# Substitutions in a nanobody designed against a putative pre-16S rRNA nuclease

The target was a putative pre-16S rRNA nuclease from an Acidimicrobiales bacterium.

Target sequence (possibly one domain of the protein): MEPSEQRAGDRFAGRGLGIDLGAVRIGVALCDSNGTLATPYQTVSRSGNPNLDHQRLRALVEECDAAFVVIGVPYSLASGEIGPAAHSTLDEIEQIRRSFGEHVDVHLQDERLTSVTAEQRLTEMGIKGKRRKQLVDQIAAAVILQTWIDGETSGGSGHAHALGKG

Starting nanobody (numbered sequentially, like the target): QVQLVESGGGLVQPGGRLRLSCAASGFGFYLERYQWYRQSPGTERELVAAIMSYGSSIDYGDSVKGRFTISRDNAKTTVYLEMNSLKPEDTATYYCSATLLGRDYWGRGTQVTVSS

Predicted starting complex, target first:
């Protein structure tokens, strides 16, 4: 009998998904409950119908038995203002959060630089052409998820409990 | 942008109960998490309870677990703290807090005093 998701020292209640809401494709990444590494998982092509796209994301959440998701937001911290692109993304995130139901924790992550990081990563790996296009969205999702995981390393205090943050 | 307004504080006898409310406005639907903190004079602010805006995760400070209950109503963008079996040690200013994209936003606080 393979052990279930229960392990000594697990950081999370279950697996997590990272989501990069691209205009043409949605990138998806995955991490295990130990919270060590986010890895590329899948790409969902935009269908033109947001409700259908969100149903596909829900299916992935259910397939992985994910306990949480982390969704990227193109938010500019330097300006302090939420621009039209960020407003549009936040509106879609609200729709997605409603579609997932109340049992899946939904976190947000600033993604302004994640595509740059993903492109740099693909260049370092020597990946180009159509394989690069196929992977970039998934790697961006993995960067989003990994950035969030790294911020949670201090026992859930990465955004709530650290001395001097509150 | 985000504005948090607490209400429901007051004076109550030991063993009594209170219900705190915190209404969020601005981008309240985008909030990731709500928290209640409290602080007495001369002490550091301490976490009382936290709840995800979407999801089932809830956390409580050790001193209030079993006595306090956090809940939310997303349709009203409001978070609640039901405080039961109140003790003099619960006397503090209670602050509502919310998180969006790594930033914490704070209310002005509401006073809770537990005294005979």
């Amino acid at each position: 009998m393979e052990p279930s998701e229960q392990r000594a020292g697990d950081r999370f209640a279950g697996r997590g998904l990272g989501i990069d809401l691209g205009a043409v494709r949605i990138g998806v990444a995955l991490c295990d409950s130990n919270g060590t590494l986010a890895t590329p998982y899948q790409t969902v092509s935009r269908s033109g119908n947001p409700n259908l796209d969100h149903q596909r994301l829900r299916a992935l959440v259910e397939e992985c038995d994910a306990a949480f998701v982390v969704i990227g937001v193109p938010y500019s911290l330097a300006s302090g203002e939420i621009g039209p692109a960020a407003h549009s993304t936040l509106d879609e995130i609200e729709q997605i959060r409603r579609s997932f139901g109340e049992h899946v924790d939904v976190h947000l992550q600033d993604e302004r630089l994640t595509s740059v990081t993903a492109e740099q990563r693909l260049t370092e790996m020597g990946i180009k052409g159509k394989r690069r296009k196929q992977l970039v969205d998934q790697i961006a999702a993995a960067v989003i998820l990994q950035t969030w995981i790294d911020g949670e390393t201090s026992g859930g205090s990465g955004h709530a409990h650290a001395l001097g943050k509150g | 942008q985000v504005q948090l307004v607490e209400s429901g504080g007051g004076l109550v006898q030991p063993g009594g109960r209170l219900r705190l409310s915190c209404a969020a406005s601005g981008f309240g639907f985008y909030l990731e998490r709500y928290q209640w903190y409290r602080q007495s004079p001369g002490t550091e602010r301490e976490l009382v309870a936290a709840i995800m805006s979407y999801g089932s995760s809830i956390d409580y400070g050790d001193s209030v677990k079993g006595r306090f209950t956090i809940s939310r109503d997303n349709a009203k963008t409001t978070v609640y703290l039901e405080m039961n079996s109140l003790k003099p040690e619960d006397t503090a200013t209670y602050y509502c807090s919310a998180t969006l994209l790594g930033r914490d936003y704070w209310g002005r606080g509401t006073q809770v005093t537990v005294s005979s």

All structures and outcomes below were computed rather than measured, and real binding may differ.

## 1. Gly55→Ser

The Gly55→Ser variant's predicted affinity fell below that of the parent, the best design so far. In the binder's CDR2, Gly55 had formed a backbone-to-backbone hydrogen bond with Glu102 in a target loop. The variant could not be placed reliably, perhaps because this position needs glycine's small size or backbone freedom.

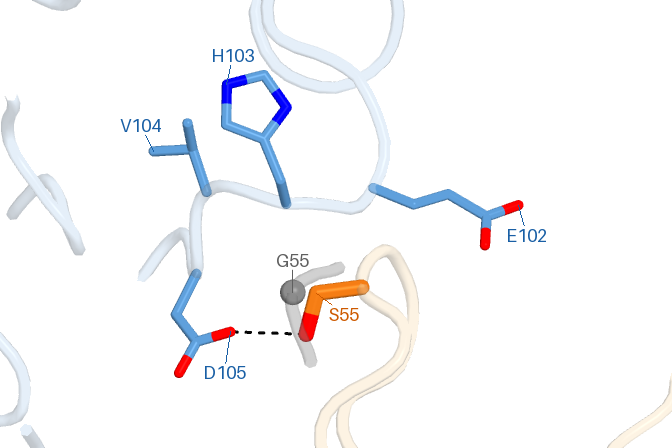
Gly55→Ser beside target Glu102, His103, Val104 and Asp105, with the old side chain in gray, the new one in orange and target residues in blue. Here and below, any dashes link polar atoms that lie close in one sampled model; the description keeps to bonds found in a majority of the models.

## 2. Phe29→Gln

Computed against the parent, Phe29→Gln in CDR1 was strongly negative for binding. Phe29 had hydrogen-bonded through its backbone to Arg97 in a target helix, and the variant had no dependable pose. Glutamine could make the same bond, so this contact did not explain the loss.

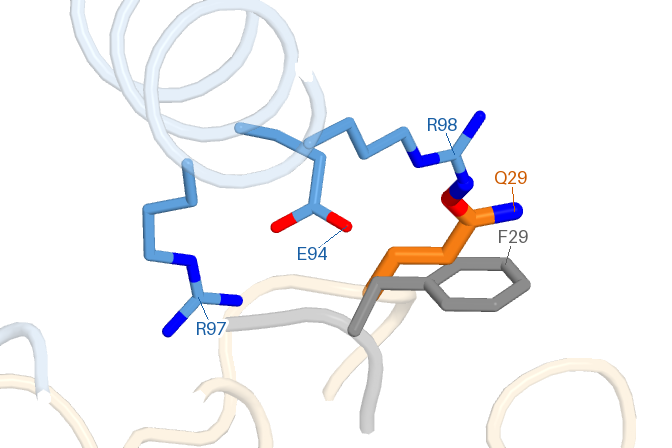
Phe29→Gln near target Glu94, Arg97 and Arg98.

## 3. Tyr30→Val

With Tyr30→Val, predicted binding went down. This CDR1 tyrosine had rested against target Leu90 and hydrogen-bonded to Asp91. The variant's placement was uncertain, possibly because valine offers neither reach nor a polar tip for this partly charged helix.

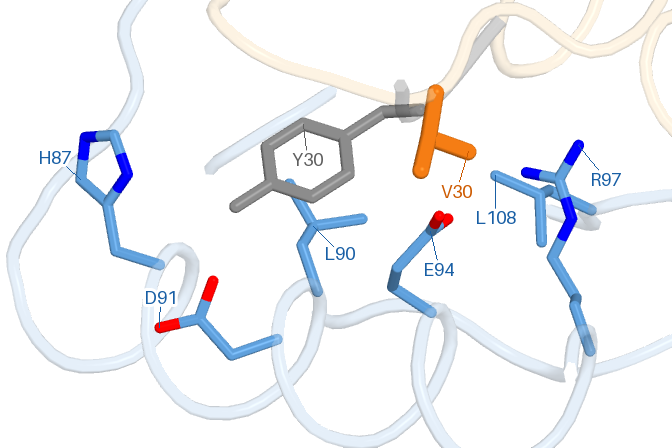
Tyr30→Val near target Leu90, Asp91 and Glu94.

## 4. Ser56→Pro

Ser56→Pro was expected to make the binder far superior to the parent. In CDR2, Ser56 had made backbone hydrogen bonds with target Glu102 and Asp105. Proline instead lay against His103, Val104 and Asp105, where a target loop runs into a strand. Its ring may have fitted this surface and stiffened CDR2 enough to outweigh the lost bonds. The substitution was carried forward.

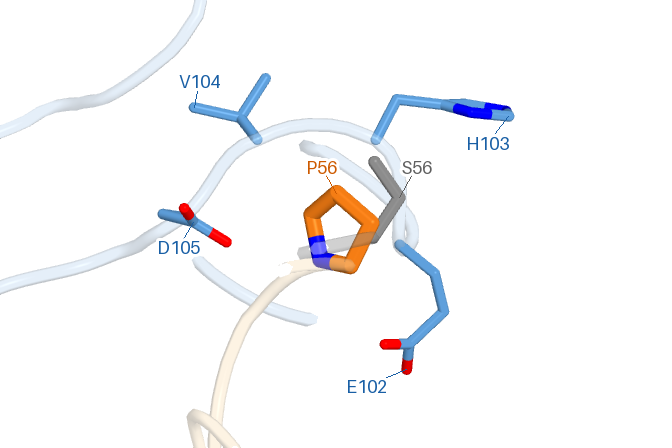
Ser56→Pro beside target Glu102, His103, Val104 and Asp105.

## 5. Gly55→Glu

By the model's reckoning, the Gly55→Glu variant was a much weaker binder than the new parent. Gly55 had only grazed target Glu102, Val104 and Asp105, yet no reliable complex emerged without it. Glutamate probably added charge repulsion to the problem of size or backbone geometry suspected for serine.

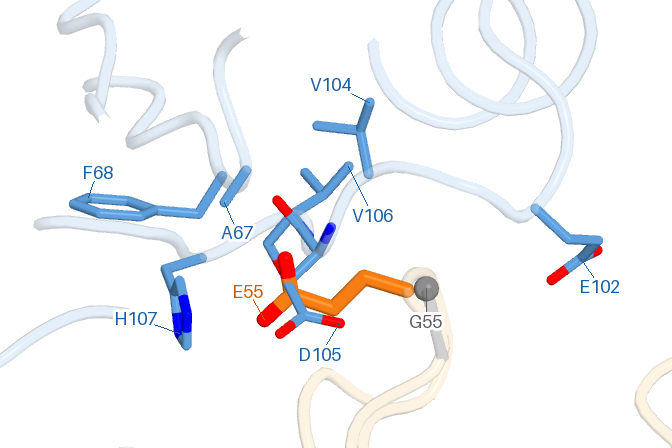
Gly55→Glu, laid onto the parent's pose, near target Glu102, Val104, Asp105 and His107.

## 6. Ser57→Arg/Leu101→Asp

Modelled with the target, Ser57→Arg/Leu101→Asp appeared to bind far more weakly than the parent. Ser57 in CDR2 had hydrogen-bonded to target Asp105 through both backbone and side chain. Leu101 in CDR3 had sat against target Val73, Tyr75, Ile82 and Leu108. The variant lacked a credible pose. A charge on that hydrophobic patch would be costly, as might a bulky replacement for serine, but the effects were not separated.

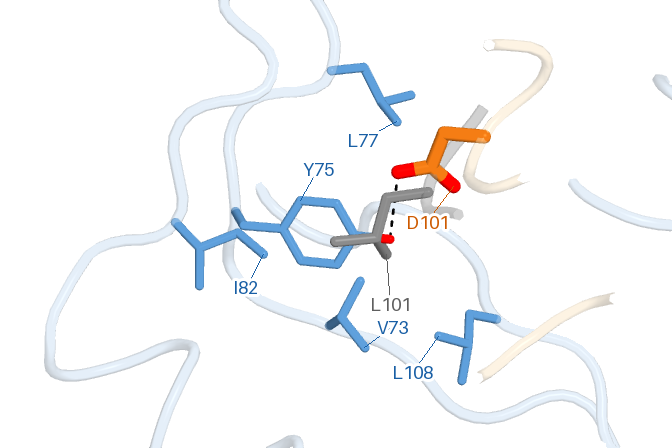
The Leu101→Asp substitution among target Val73, Tyr75, Ile82 and Leu108.

## 7. Tyr30→Phe/Arg33→Lys

The predicted affinity of Tyr30→Phe/Arg33→Lys sank far below the parent's. Phe30 kept tyrosine's contact with target Glu94, while Lys33, also in CDR1, lost arginine's faint contacts with target Gly158, Ala160 and His161.

The binder shifted: its Glu32 traded a hydrogen bond and packing with target Leu108 for similar contacts with His107, and its Leu101 left target Tyr75. Two conservative changes thus appeared to disturb the wider interface, though neither could be blamed individually.

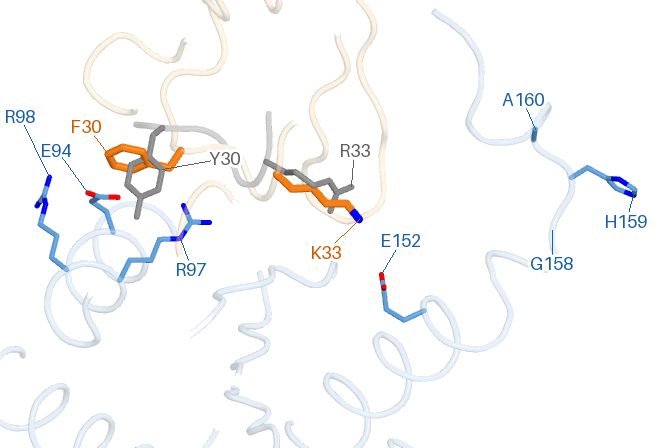
Tyr30→Phe/Arg33→Lys with target Glu94, Arg97, Gly158 and Ala160.

## 8. Glu32→Met

The computed effect of Glu32→Met on binding was strongly negative. This CDR1 glutamate had lain against Leu108 in a target strand and hydrogen-bonded to its backbone. Methionine has similar length but no carboxylate, and the variant found no reliable placement, suggesting that the hydrogen bond helped locate the binder.

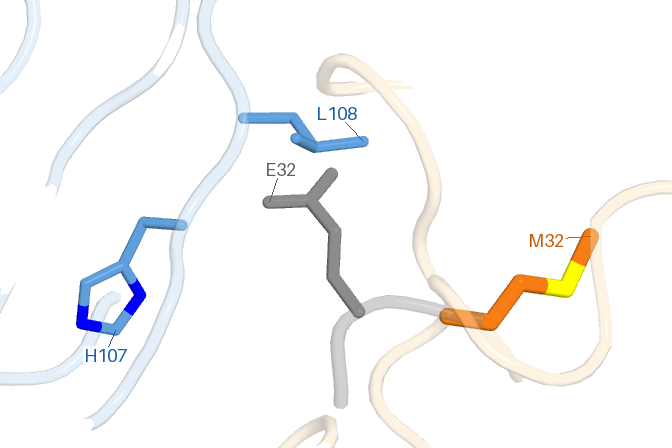
Glu32→Met beside target His107 and Leu108.

## 9. Phe29→Glu

Modelled binding dropped sharply with Phe29→Glu. In this parent, Phe29 leaned on target Leu90 and Glu94, whereas the variant's pose was unresolved. A negative charge near the helix's Asp91 and Glu94 was probably unfavorable, although the earlier loss with neutral glutamine suggested that repulsion was not the whole explanation.

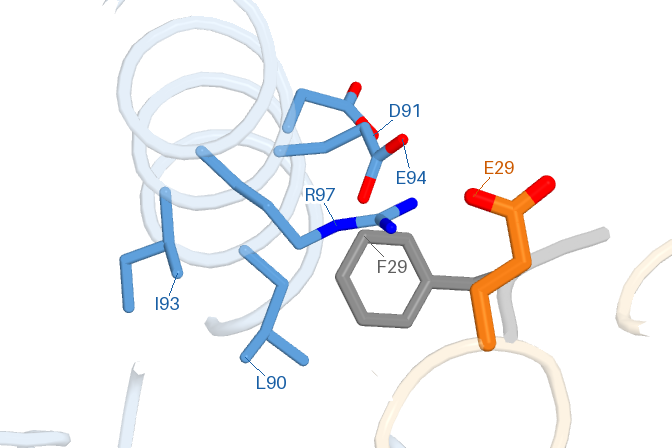
Phe29→Glu near target Leu90, Asp91, Glu94 and Arg97.

## 10. Ser53→Gly

Ser53→Gly was predicted to leave the binder inferior to the parent. Serine had brushed target Arg97, and glycine made no consistent contact. So slight an interaction hardly explained the decline; glycine may also have loosened CDR2.

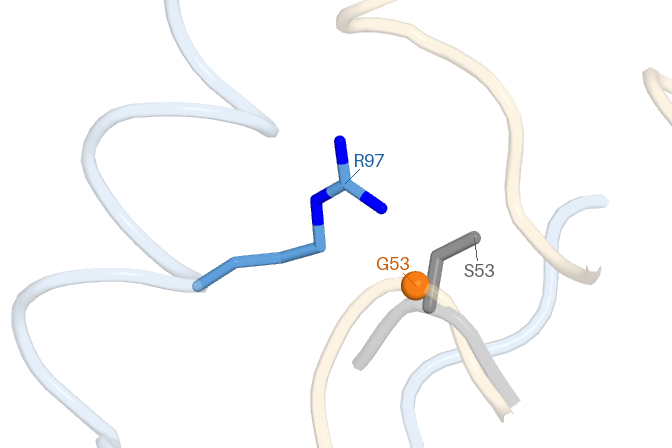
Ser53→Gly beside target Arg97.

## 11. Arg33→Lys/Ser57→Asp

The model judged Arg33→Lys/Ser57→Asp a much weaker binder than the parent. Arg33 had made only glancing contacts, while Ser57 had been hydrogen-bonded to target Asp105. The variant could not be positioned with confidence. Aspartate would plausibly repel Asp105, but Lys33 had also been present in trial 7, so responsibility remained unclear.

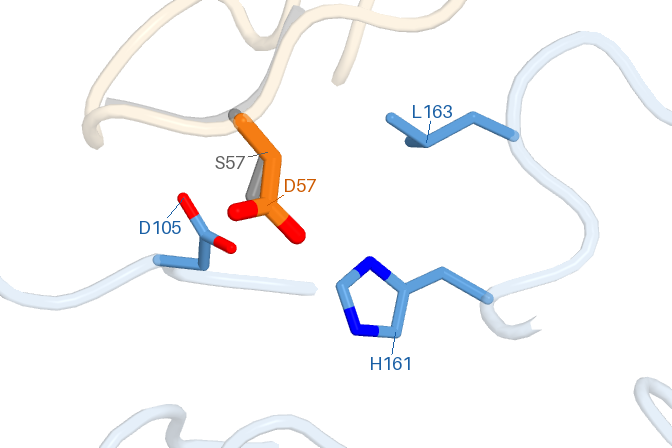
The Ser57→Asp substitution with target Asp105, His161 and Leu163.

## 12. Phe27→Pro/Tyr54→Lys

In the modelled complex, Phe27→Pro/Tyr54→Lys seemed far weaker than the parent. Phe27 in CDR1 had contacted target Ile82. Tyr54 in CDR2 had spanned the target's helix and strand, touching Glu94, Arg97 and Val106 and hydrogen-bonding to Glu94 and, backbone to backbone, to Val106. With both aromatic rings removed, no trustworthy pose remained, and either loss could have been responsible.

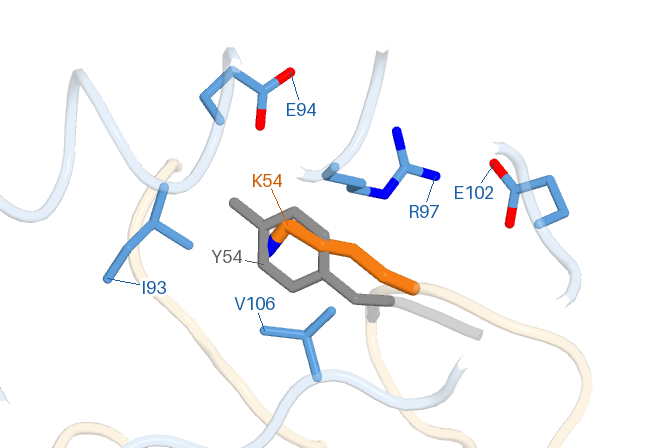
The Tyr54→Lys substitution, laid onto the parent's pose, near target Glu94, Arg97 and Val106.

## 13. Phe27→Lys

The Phe27→Lys variant's expected affinity was below the parent's. Phenylalanine had covered Ile82 in a target loop, whereas lysine found no lasting partner and the binder shifted. A flexible, charged side chain presumably suited this hydrophobic spot poorly.

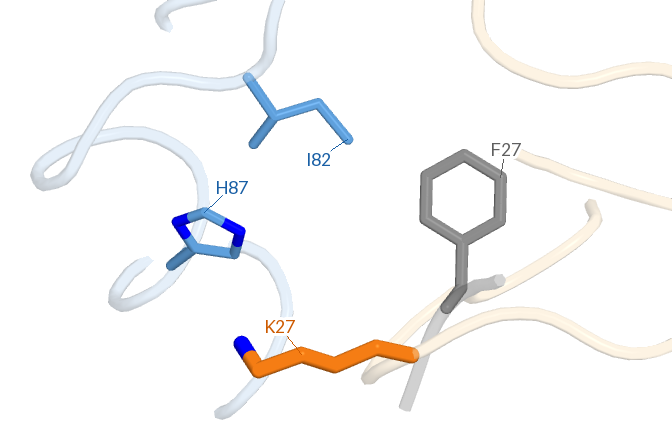
Phe27→Lys near target Ile82 and His87.

## 14. Gly102→Arg

Computed against the parent, Gly102→Arg in CDR3 was positive for binding. Glycine had made no regular contact. Arginine reached a target helix, forming a salt bridge with Glu152, hydrogen-bonding to the backbone of Trp148 and lying against Gly151 and Glu152. Its length and charge probably supplied a new anchor.

The pose also moved. Binder Phe27 gained target Leu77 and Gly80, and Arg33 gained Leu163, while Leu101 lost Tyr75. The substitution was carried forward.

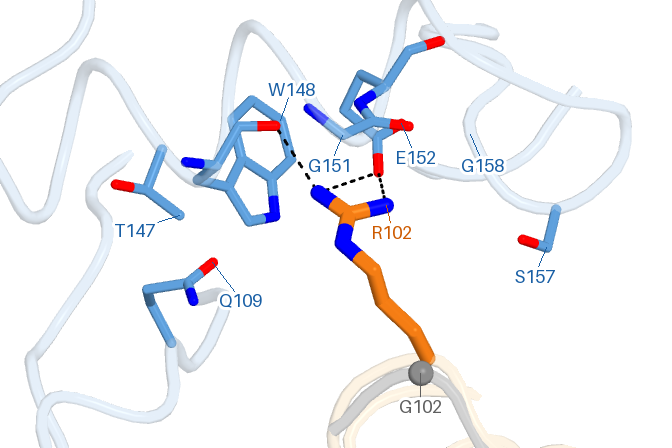
Gly102→Arg, with the old binder laid onto the new pose, near target Trp148, Gly151 and Glu152.

## 15. Ser53→Thr

With Ser53→Thr, predicted binding stayed about level with the new parent's. Threonine skimmed target Arg97 just as serine had, and binder Arg33 picked up a contact with target His159. The extra methyl group was apparently tolerated without clear benefit, and the parent was retained.

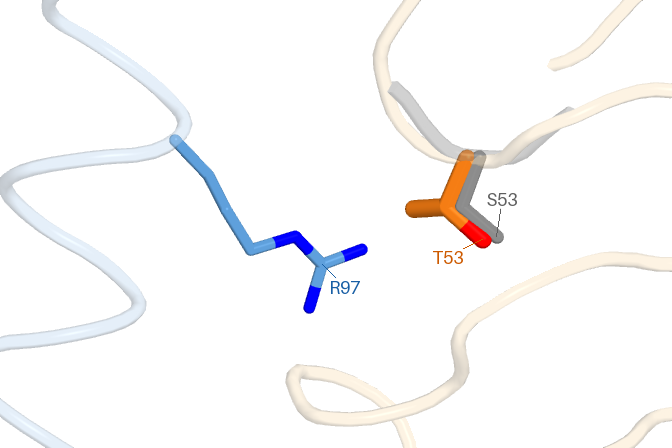
Ser53→Thr beside target Arg97.

## 16. Tyr30→Glu

Tyr30→Glu was expected to leave the binder on par with the parent. Tyrosine had rested on target Leu77 and Leu90. Glutamate instead formed a salt bridge with Arg98 and backbone hydrogen bonds with Glu94 and Arg97, but also pressed against the like-charged Glu94.

As the pose shifted, binder Phe29 gained target Leu77, Leu90 and Ile93, while Phe27 lost Leu77, Gly80 and Ile82. Gains and losses seemed to cancel, and the parent was kept.

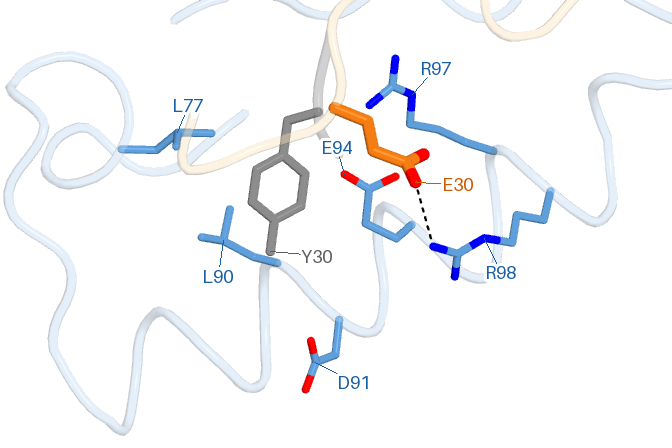
Tyr30→Glu with target Leu77, Leu90, Glu94, Arg97 and Arg98.

## 17. Tyr54→Leu

By the model's estimate, Tyr54→Leu bound much more weakly than the parent. Leucine preserved the contacts with target Arg97 and Val106, including the backbone hydrogen bond, but lost the hydrogen bond to Glu94 and the packing against Glu94 and Arg98. The binder moved, giving up the Phe27 and Arg33 contacts gained in trial 14, although Leu101 regained target Tyr75. Leucine was probably too short to bridge helix and strand as tyrosine did.

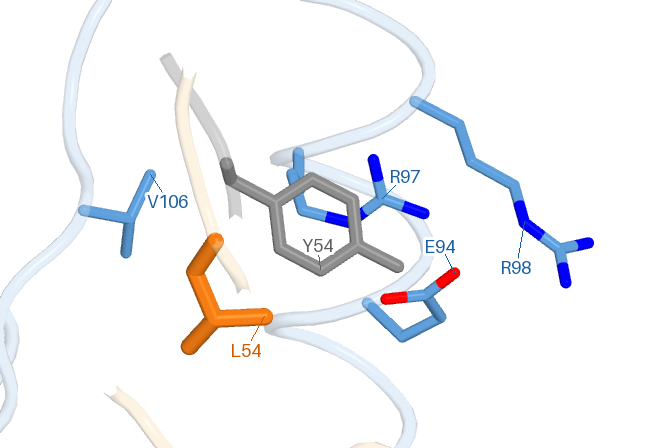
Tyr54→Leu among target Glu94, Arg97, Arg98 and Val106.

## 18. Phe29→Arg/Ser53→Thr

Modelled with the target, Phe29→Arg/Ser53→Thr appeared to be a stronger binder than the parent. Phe29 had leaned on target Glu94, while arginine only lightly touched Asp91, Glu94 and Arg97. Thr53 now hydrogen-bonded to Arg97, which serine had merely grazed. Elsewhere, binder Phe27 lost target Leu77, and binder Arg103 lost a hydrogen bond to the backbone of target Ala78.

Thr53 alone had made no clear difference, so the gain probably depended on Arg29, by itself or together with threonine. Its positive charge may have complemented the helix's acidic residues, although no salt bridge was seen. Both substitutions were kept.

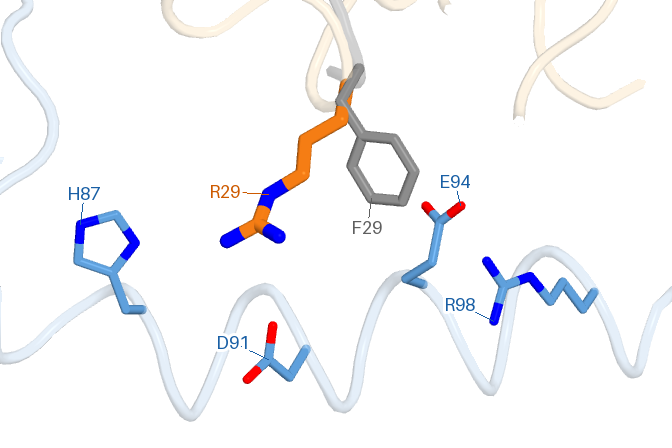
The Phe29→Arg substitution near target His87, Asp91, Glu94 and Arg98.

## What the predictions favored

The best design carried Phe29→Arg/Ser53→Thr/Ser56→Pro/Gly102→Arg. It had a confidently modelled interface and was predicted to bind far better than the starting nanobody.

Final sequence: QVQLVESGGGLVQPGGRLRLSCAASGFGRYLERYQWYRQSPGTERELVAAIMTYGPSIDYGDSVKGRFTISRDNAKTTVYLEMNSLKPEDTATYYCSATLLRRDYWGRGTQVTVSS

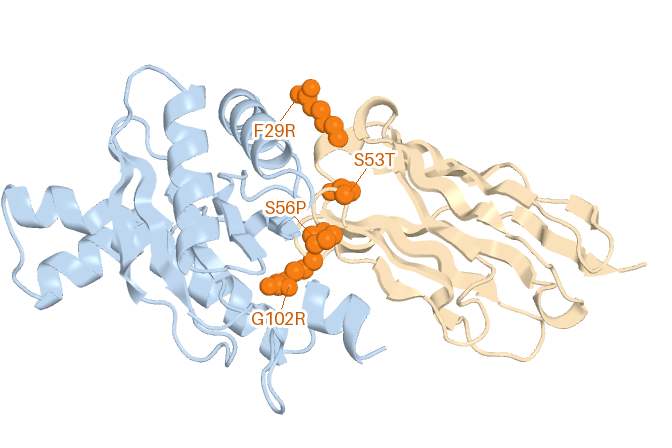
The whole final complex, with the target in pale blue, the binder in pale orange and side chains that differ from the start as orange spheres.

Along the target's loop and strand from Glu102 to Gln109, the predictions favored a closely fitted CDR2, with glycine at binder position 55, proline at 56 and a tyrosine at 54 reaching from target Val106 to Arg97 and Arg98. Target Leu108 called for a hydrogen-bond acceptor at binder position 32. Ser57, bonded to target Asp105, and the hydrophobic Leu101, against target Leu108, also appeared worth keeping, although they were changed only in double substitutions.

Around this core, the model preferred a hydrophobic ring at binder position 27 for target Ile82, and arginine at 102 for target Glu152. Facing the target's Asp91–Arg98 helix, it favored arginine at 29 paired with threonine at 53, and accepted tyrosine or glutamate at 30.

The predictions argued against adding a side chain at binder position 55, removing the one at 53 or shortening Tyr54. They also disfavored lysine at 27, glutamine or glutamate at 29, valine at 30 and methionine at 32.